# Designing a nanobody against SUA5

The target is the putative translation factor SUA5 from Betaproteobacteria, possibly a single domain of it.

Target sequence: MSGSLAAHYAPTTPLRLVAPAQLADVVDALQQAGRRCAVVCRSPLPQAVSPHALRKLPDDPRGYARALYRALRELDHSAADLIVVEDVPVTPSWAAVTDRLRRSAAGAQATGLRDG

Starting nanobody, numbered sequentially rather than by an antibody scheme: EVKLVESGGGLVQPGGSLRLSCAASGSSSRMFFMGWYRQTPGKQRDLVADITIKGRTRYGDSVKGRFTISRDNTKNTVYLQMNSLKPEDTAVYYCYGITLDLSRYWGQGTQVTVSS

Modelled complex:
Amino acid sequence: MSGSLAAHYAPTTPLRLVAPAQLADVVDALQQAGRRCAVVCRSPLPQAVSPHALRKLPDDPRGYARALYRALRELDHSAADLIVVEDVPVTPSWAAVTDRLRRSAAGAQATGLRDG
Amino acid sequence: EVKLVESGGGLVQPGGSLRLSCAASGSSSRMFFMGWYRQTPGKQRDLVADITIKGRTRYGDSVKGRFTISRDNTKNTVYLQMNSLKPEDTAVYYCYGITLDLSRYWGQGTQVTVSS
């Protein structure tokens, strides 16, 4: 139910998943283009990268899952133009988190269309 | 593949108005933001205005108060209303956008000429 109803369970801010290796470059490029980036990460960001808002989540699947939706809700209220989420490991222990992230990203895209 | 198609350029006298349109076609992806840059010969492209999918706008200093950007997300189209035009606004105006997958696109450009 939650993953199929974008307006109930997705942020209104567009959300993109980004590979860990690309995260800092994507955030930096978007901010140089004048966009306010809100970031969800597990890894430290280089100090030169200073996003509009940041939530660093636990590096374990259970801790991450427990914190994810609160973090997304808080970032959705941060006046960000885009939420950028660092991908989580592609392993069985992270599969539930991966599913939640895909649903949140898909829902944010649909919500953004309706709100625009 | 996304294609940006501009329209609405032309010749106008100082103090006049023009309305530019730019439609994004050939993609189901939403444009994260769309907008306009302009270029005079021998100079870099300068930001005129852009607008995010959530409606947050940004304007270049020289056009603020005279130009208004808007968008229709259902048509993937952005509009630029240019009022109180000055000879200094003479330039090629390029539509610019980034999709939600962060791919960048430029239009072919449309000439705006403001002369007495």

All structures and binding outcomes here are computed, not measured.

## Step 1

Problem: The starting nanobody cannot be placed reliably on the target, so its CDR1 residue Phe32 has no known partners. What does Phe32→Leu do?

Solution: The design ranks far better and becomes the running best. Leu32 rests against the target's Pro14 and Leu82, a nonpolar patch that may suit a smaller, branched side chain better than a rigid ring.

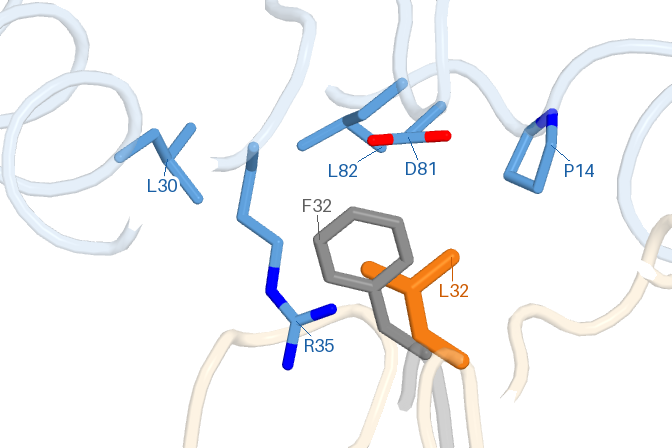
Phe32→Leu near the target's Pro14 and Leu82, with the old side chain gray, the new one orange and target residues blue. These views use one predicted model apiece and draw its polar contacts as dashes; the text follows the consensus of the predictions, so the two can differ.

## Step 2

Problem: Next door, the binder's Phe33 lies against the target's Arg35 and Asp81. How does Phe33→Trp compare?

Solution: It is predicted to bind more tightly and is kept. Trp33 touches Arg35 and reaches the target's helical Leu30. The larger ring probably buries more nonpolar surface, outweighing a new approach of the binder's Arg56 to the similarly charged Arg35.

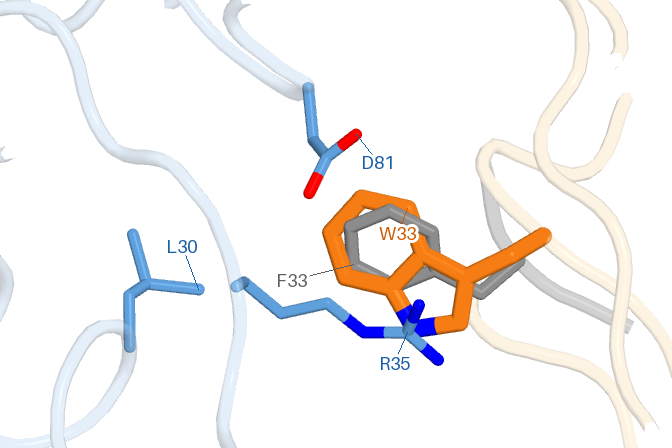
Phe33→Trp with the target's Leu30, Arg35 and Asp81.

## Step 3

Problem: Besides Trp33 on Leu30 and Arg35, the binder sets CDR2's Ile53 against the target's Pro14, Gly112 and Leu113. Its Arg56 forms a salt bridge with Asp81, leans on Arg36 and is also near Arg35. What follows from Trp33→Leu + Ile53→Leu + Arg56→Ser?

Solution: The variant ranks far worse, has no dependable binding position and is dropped. Any of the replacements could be responsible.

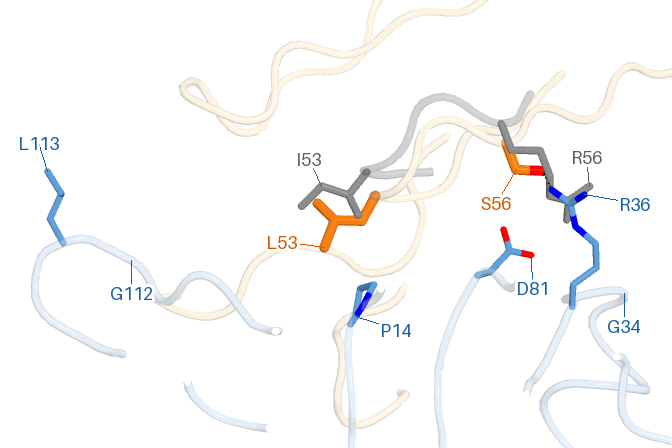
Arg56→Ser and Ile53→Leu with the target's Pro14, Arg36, Asp81 and Leu113.

## Step 4

Problem: What does Trp33→Leu do alone, at the contact with the target's Leu30 and Arg35?

Solution: Predicted binding is again far weaker, with no settled placement, so Trp33 stays. Leucine likely lacks the broad face needed to span these residues. This replacement suffices to explain step 3, leaving its companions unjudged.

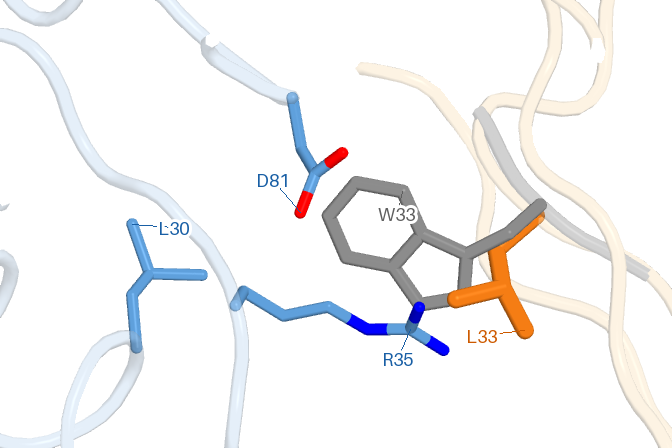
Trp33→Leu laid onto the earlier design's pose, beside the target's Leu30, Arg35 and Asp81.

## Step 5

Problem: In CDR2, Ile53 covers the target's Pro14, Gly112 and Leu113. Lys54 hydrogen-bonds to Thr12 and Thr13 and pairs with Asp76, while Arg58 bonds to the Ala33 backbone near Arg35. How does Ile53→Gln + Lys54→Ser + Arg58→Glu fare?

Solution: It is predicted to destabilize the complex greatly and is discarded. The arrangement becomes uncertain. Giving up a nonpolar contact and a salt bridge while reversing a charge could all matter, but their shares cannot be separated.

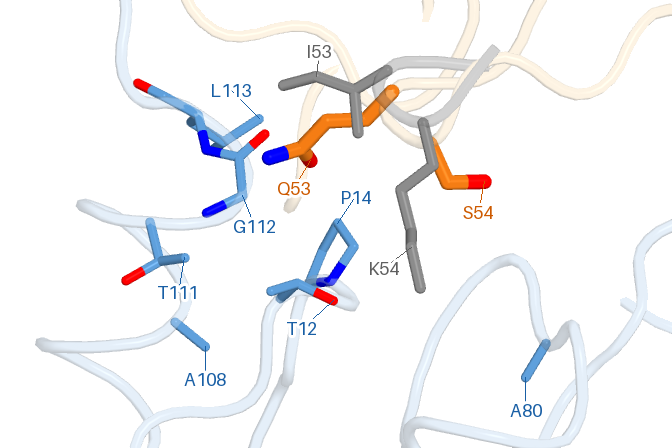
Lys54→Ser and Ile53→Gln laid onto the earlier design's pose, near the target's Thr12, Pro14 and Leu113.

## Step 6

Problem: The binder's Arg30, in CDR1, touches the target's Leu113, and Thr52, in CDR2, grazes Arg35 and Asp81. What is the effect of Arg30→Lys + Thr52→Asn?

Solution: The pair ranks worse and is not kept. Lys30 retains Leu113 and bonds to the target's Gln109 backbone, and Asn52 bonds to Asp81. The binder's Tyr96, however, loses its hydrogen bond to Arg35, so the new bonds may come at the expense of fit elsewhere.

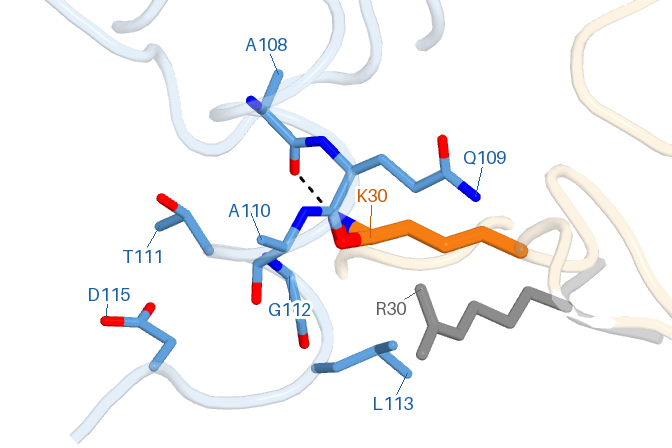
Arg30→Lys with the target's Gln109 and Leu113.

## Step 7

Problem: Arg30 still lies on the target's Leu113, while CDR3's Ile98 has no lasting partner. What about Arg30→Ser + Ile98→Gln?

Solution: Tighter binding is predicted, making this the running best. Ser30 only brushes Leu113, and Gln98 remains unengaged. The binder's Lys54 trades its hydrogen bond to Thr12 for one to the Asp76 backbone, and its Asp101 loses a backbone bond to the target's Arg16. These contacts do not explain the gain.

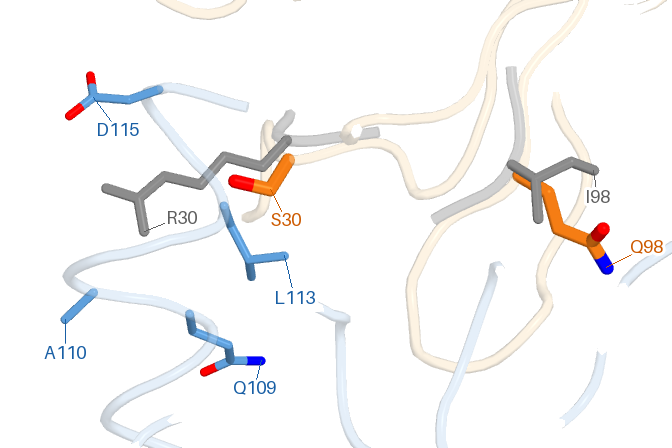
Arg30→Ser and Ile98→Gln, with the target's Gln109 and Leu113 drawn.

## Step 8

Problem: The binder's Thr52 now sits against the target's Asp81. What happens when Thr52→Ser removes its methyl group?

Solution: The design ranks far worse, and threonine stays. Ser52 hardly meets Asp81, and the binder's Lys54 slips off Thr12. With these neighbors, the methyl may help seat CDR2.

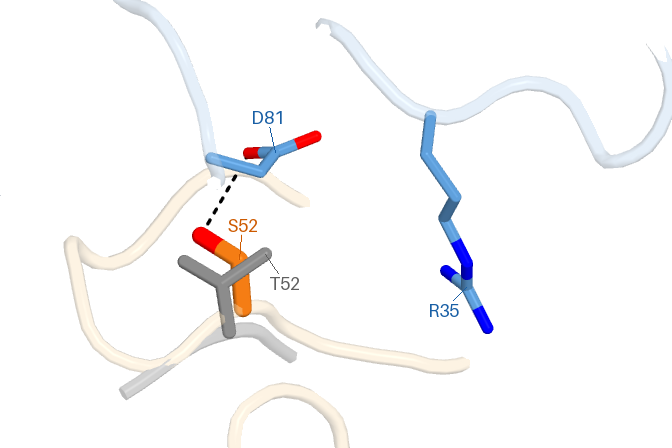
Thr52→Ser with the target's Arg35 and Asp81.

## Step 9

Problem: Thr52→Lys offers a positive charge at the same contact with the target's acidic Asp81. How does it do?

Solution: It is predicted to bind far more weakly and is rejected, with no trustworthy pose. Lysine is probably too long for this spot and would add positive charge near the target's Arg35 and Arg36.

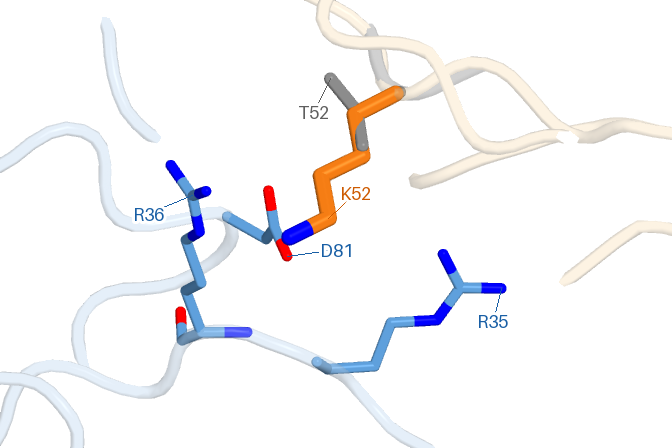
Thr52→Lys laid onto the earlier design's pose, near the target's Arg35, Arg36 and Asp81.

## Step 10

Problem: The binder's Leu32 touches the target's Pro14 and Leu82, and Arg56 pairs with Asp81 beside Arg36. CDR3's Leu100 lies along Arg16, bonding to it through the backbone. What does Leu32→Ile + Arg56→Ser + Leu100→Met bring?

Solution: A large predicted destabilization leaves the running best unchanged. Met100 keeps the backbone bond and reaches the target's Pro14, Leu15 and Gln109, but Ile32 loses Leu82. Ser56 forfeits the salt bridge and Thr52 leaves Asp81, so a loosened hold on that aspartate is a plausible cause.

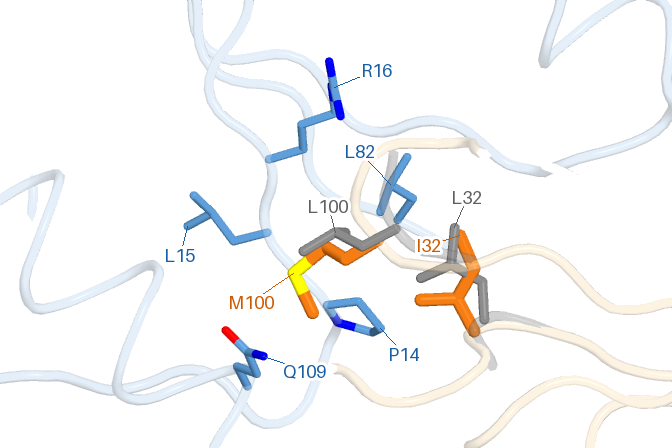
Leu100→Met and Leu32→Ile with the target's Pro14, Leu15, Arg16 and Leu82.

## Step 11

Problem: CDR3's Tyr96 makes only a glancing contact with the target's Arg35. Does Tyr96→Lys matter?

Solution: The variant ranks about the same, and tyrosine is retained. Lys96 finds no consistent partner, suggesting that this position contributes little in the current design.

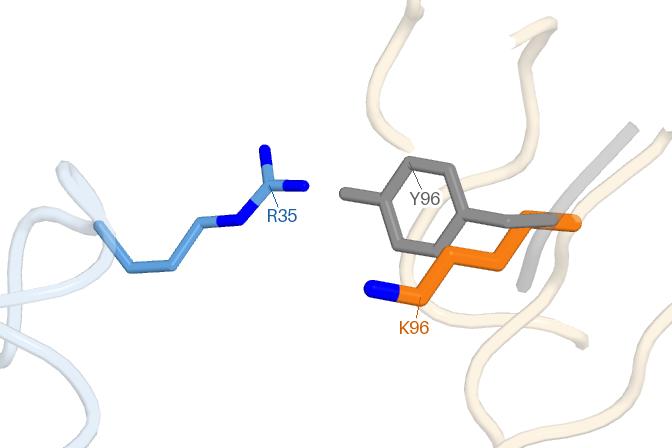
Tyr96→Lys with the target's Arg35.

## Step 12

Problem: The binder's Trp33 currently contacts the target's Leu30, Arg35 and Asp81. How does the polar replacement Trp33→Gln fare?

Solution: It ranks far worse and is set aside, with the nanobody's position no longer well defined. Glutamine can form hydrogen bonds but, like leucine, offers no ring, which suggests that a wide aromatic surface matters here.

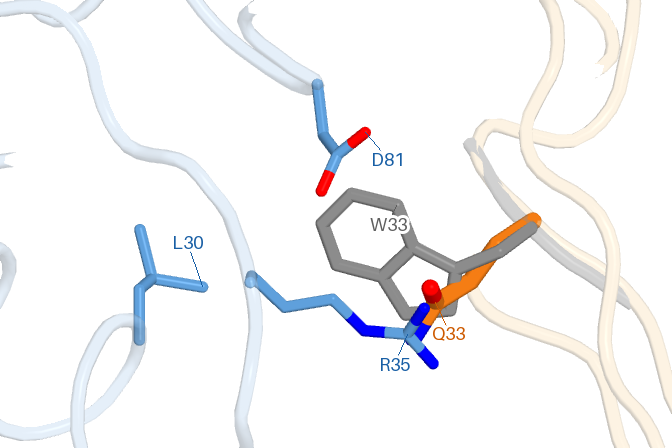
Trp33→Gln laid onto the earlier design's pose, beside the target's Leu30, Arg35 and Asp81.

## Step 13

Problem: In the running best, Thr52 meets the target's Asp81 and Leu100 meets Arg16. What do Thr52→Ser + Leu100→Met do together?

Solution: Predicted binding is essentially unchanged, and the pair is not adopted. Ser52 now stays against Asp81, while Met100 keeps Arg16 and adds the target's Leu15 and Leu82. The binder's Trp33 gains a hydrogen bond to Asp81, and Gln98 one to Arg35. Compared with step 8, methionine offsets the cost of serine, perhaps by adjusting how the loops sit.

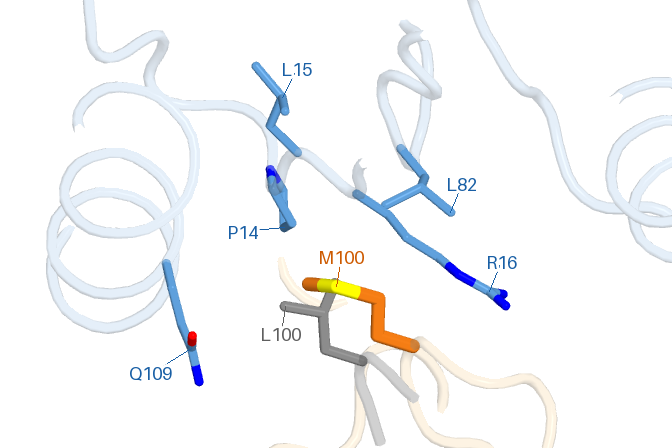
Leu100→Met with the target's Leu15, Arg16 and Leu82.

## Step 14

Problem: The binder's Leu32 spans the target's Pro14 and Leu82, and Arg56 bridges to Asp81 alongside Arg36. What results from Leu32→Ile + Arg56→Ser?

Solution: Weaker binding is predicted, so neither is kept. Ile32 touches only Pro14, and Ser56 hydrogen-bonds to Arg36, probably a poor exchange for the Asp81 contact. Step 10, which also has Met100, suffers more, so methionine does not help in every setting.

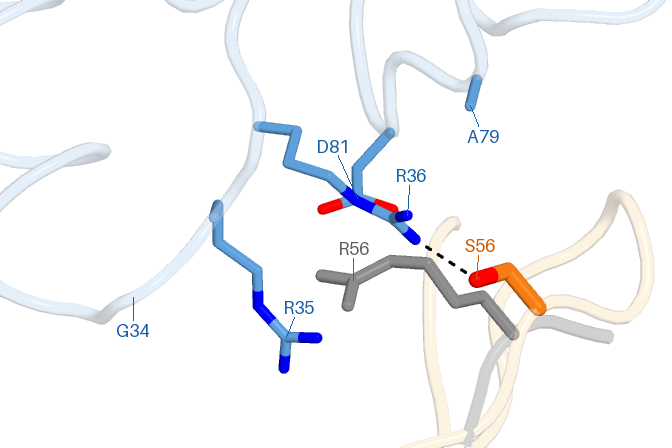
Arg56→Ser with the target's Arg36 and Asp81.

## Step 15

Problem: The binder still has Leu32 on Pro14 and Leu82, Thr52 on Asp81 and Leu100 on Arg16. How does Leu32→Ile + Thr52→Ser + Leu100→Met compare?

Solution: This combination is predicted to stabilize the complex and becomes the running best. Ile32 keeps Pro14, while Met100 covers the target's Leu15, Arg16 and Leu82. Ser52 and Trp33 hydrogen-bond to Asp81, Gln98 to Arg35, and Lys54 to Thr12 in place of the Asp76 backbone. Only Ile32 distinguishes this from step 13, so it helps in this context, possibly by giving Met100 room at Leu82.

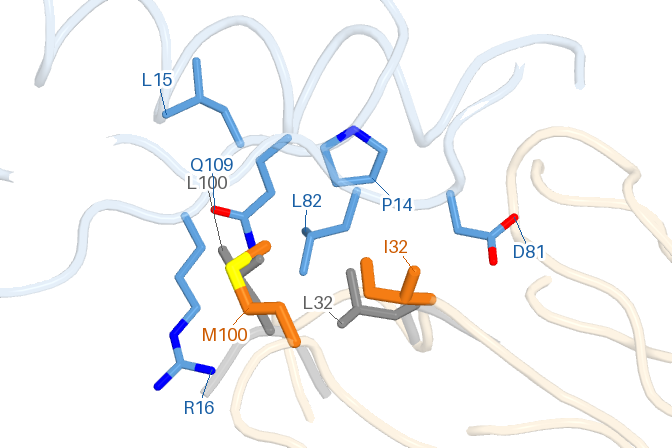
Leu100→Met and Leu32→Ile with the target's Pro14, Leu15, Arg16 and Leu82.

## Step 16

Problem: CDR1's Ser28 stays clear of the target. Arg56 engages the Gly34 backbone, Arg36 and Asp81, and Met100 covers Leu15, Arg16 and Leu82. What does Ser28→Tyr + Arg56→His + Met100→Ile change?

Solution: The ranking holds about level, so the running best stands. Tyr28 makes no stable contact, Ile100 gives up Leu15, and His56 bonds to the target's Asp81 and Ala79 backbone. The binder's Lys54 swaps its Asp76 salt bridge and Thr12 bond for bonds to the target's backbone. Gains and losses may cancel, with histidine preserving a hold on Asp81.

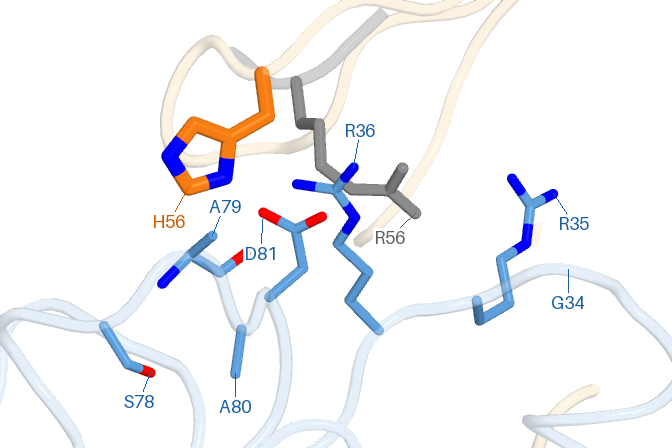
Arg56→His with the target's Arg36, Ala79 and Asp81.

## Step 17

Problem: CDR2's Asp50 forms a salt bridge with the target's Arg35, and Arg58 sits near that same positive charge. What is the outcome of Asp50→Tyr + Arg58→Tyr?

Solution: Binding is predicted to be far weaker, no reliable pose emerges, and both are dropped. Losing Arg35's acidic partner is a likely reason, though crowding by either ring may contribute.

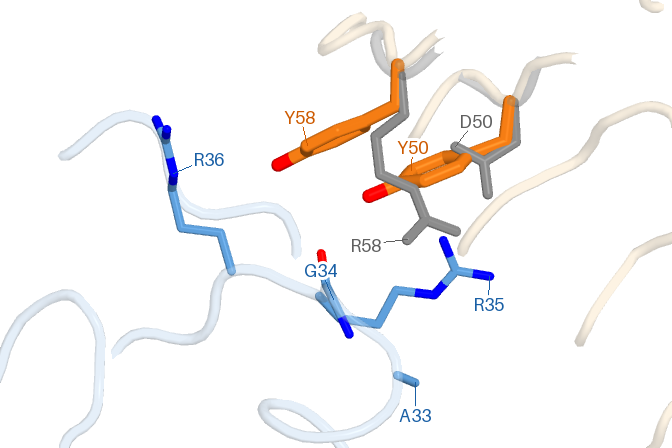
Asp50→Tyr and Arg58→Tyr laid onto the earlier design's pose, near the target's Arg35.

## Step 18

Problem: The binder's Trp33 now contacts the target's Leu30, Arg35 and Asp81, hydrogen-bonding to the last. What does returning to the original residue, Trp33→Phe, do?

Solution: It ranks far worse, so tryptophan remains. Phe33 still touches Arg35 and Asp81 but misses Leu30 and has no ring NH to donate. The binder's Ser52, Gln98 and Met100 also lose contacts, suggesting that the larger ring supports its neighbors.

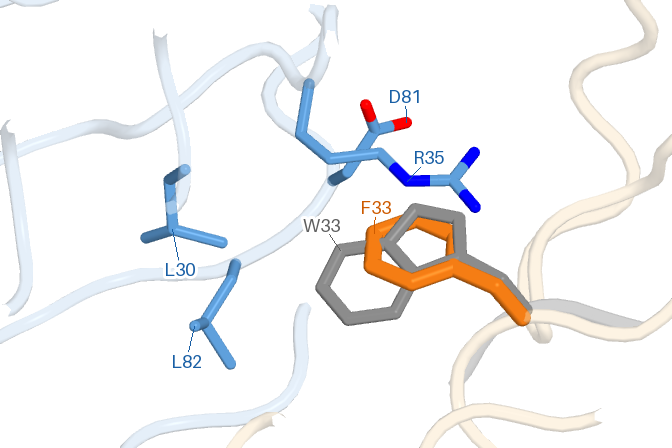
Trp33→Phe with the target's Leu30, Arg35 and Asp81.

## Step 19

Problem: The binder's Arg58 lies close to the target's positive Arg35, and CDR3's Asp101 skims Arg16. How does Arg58→Phe + Asp101→Glu fare?

Solution: The pair is predicted to bind more weakly and is not kept. Phe58 finds no partner, Glu101 still only skims Arg16, and the binder's Arg56 loses its bond to the Gly34 backbone. That loss may outweigh any relief from charge repulsion, though neither replacement is isolated.

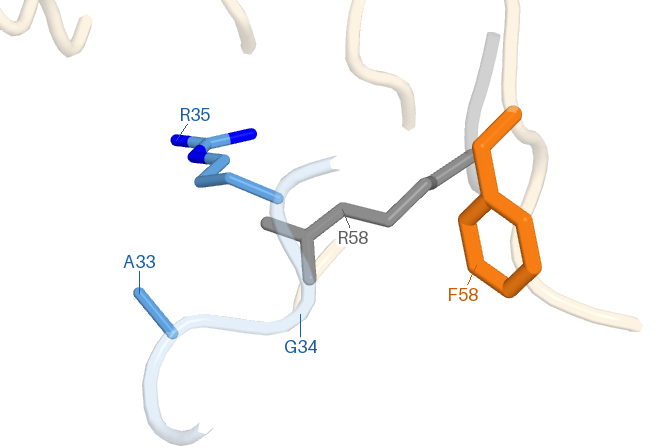
Arg58→Phe with the target's Ala33, Gly34 and Arg35.

## What this target wants from a binder

The overall best is the design from step 15, which ranks far better than the start and has a confidently predicted interface. It carries Arg30→Ser + Phe32→Ile + Phe33→Trp + Thr52→Ser + Ile98→Gln + Leu100→Met.

Final sequence: EVKLVESGGGLVQPGGSLRLSCAASGSSSSMIWMGWYRQTPGKQRDLVADISIKGRTRYGDSVKGRFTISRDNTKNTVYLQMNSLKPEDTAVYYCYGQTMDLSRYWGQGTQVTVSS

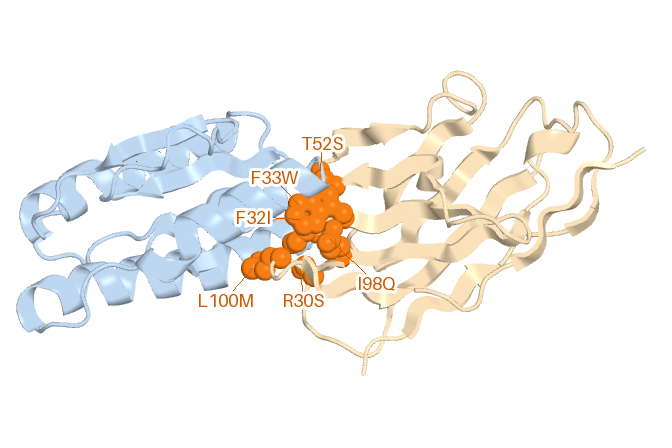
The whole final complex, with the target pale blue, the binder pale orange and side chains that differ from the start as orange spheres.

The predictions most clearly favor tryptophan at binder position 33, spanning the target's Leu30, Arg35 and Asp81. Around it they favor polar partners: Asp50, Tyr96 and Gln98 for Arg35, a small hydroxyl side chain at 52 and arginine or possibly histidine at 56 for Asp81, and Lys54 for Thr12 and Asp76.

Nonpolar contacts complete the modelled interface, with a branched aliphatic residue at 32 and Ile53 on the target's Pro14, Met100 across Leu15, Arg16 and Leu82, and Leu102 on Ala29 and Leu30. Ile32, Ser52 and Met100 are favored as a set, and the individual importance of positions 50, 53, 54 and 102 remains untested.

The predictions argue against a smaller residue at 33, lysine at 52, or serine at 52 without its companions. They also disfavor the combinations that put serine at 56, remove Asp50 or replace Arg58, even though that arginine sits near a positive charge on the target.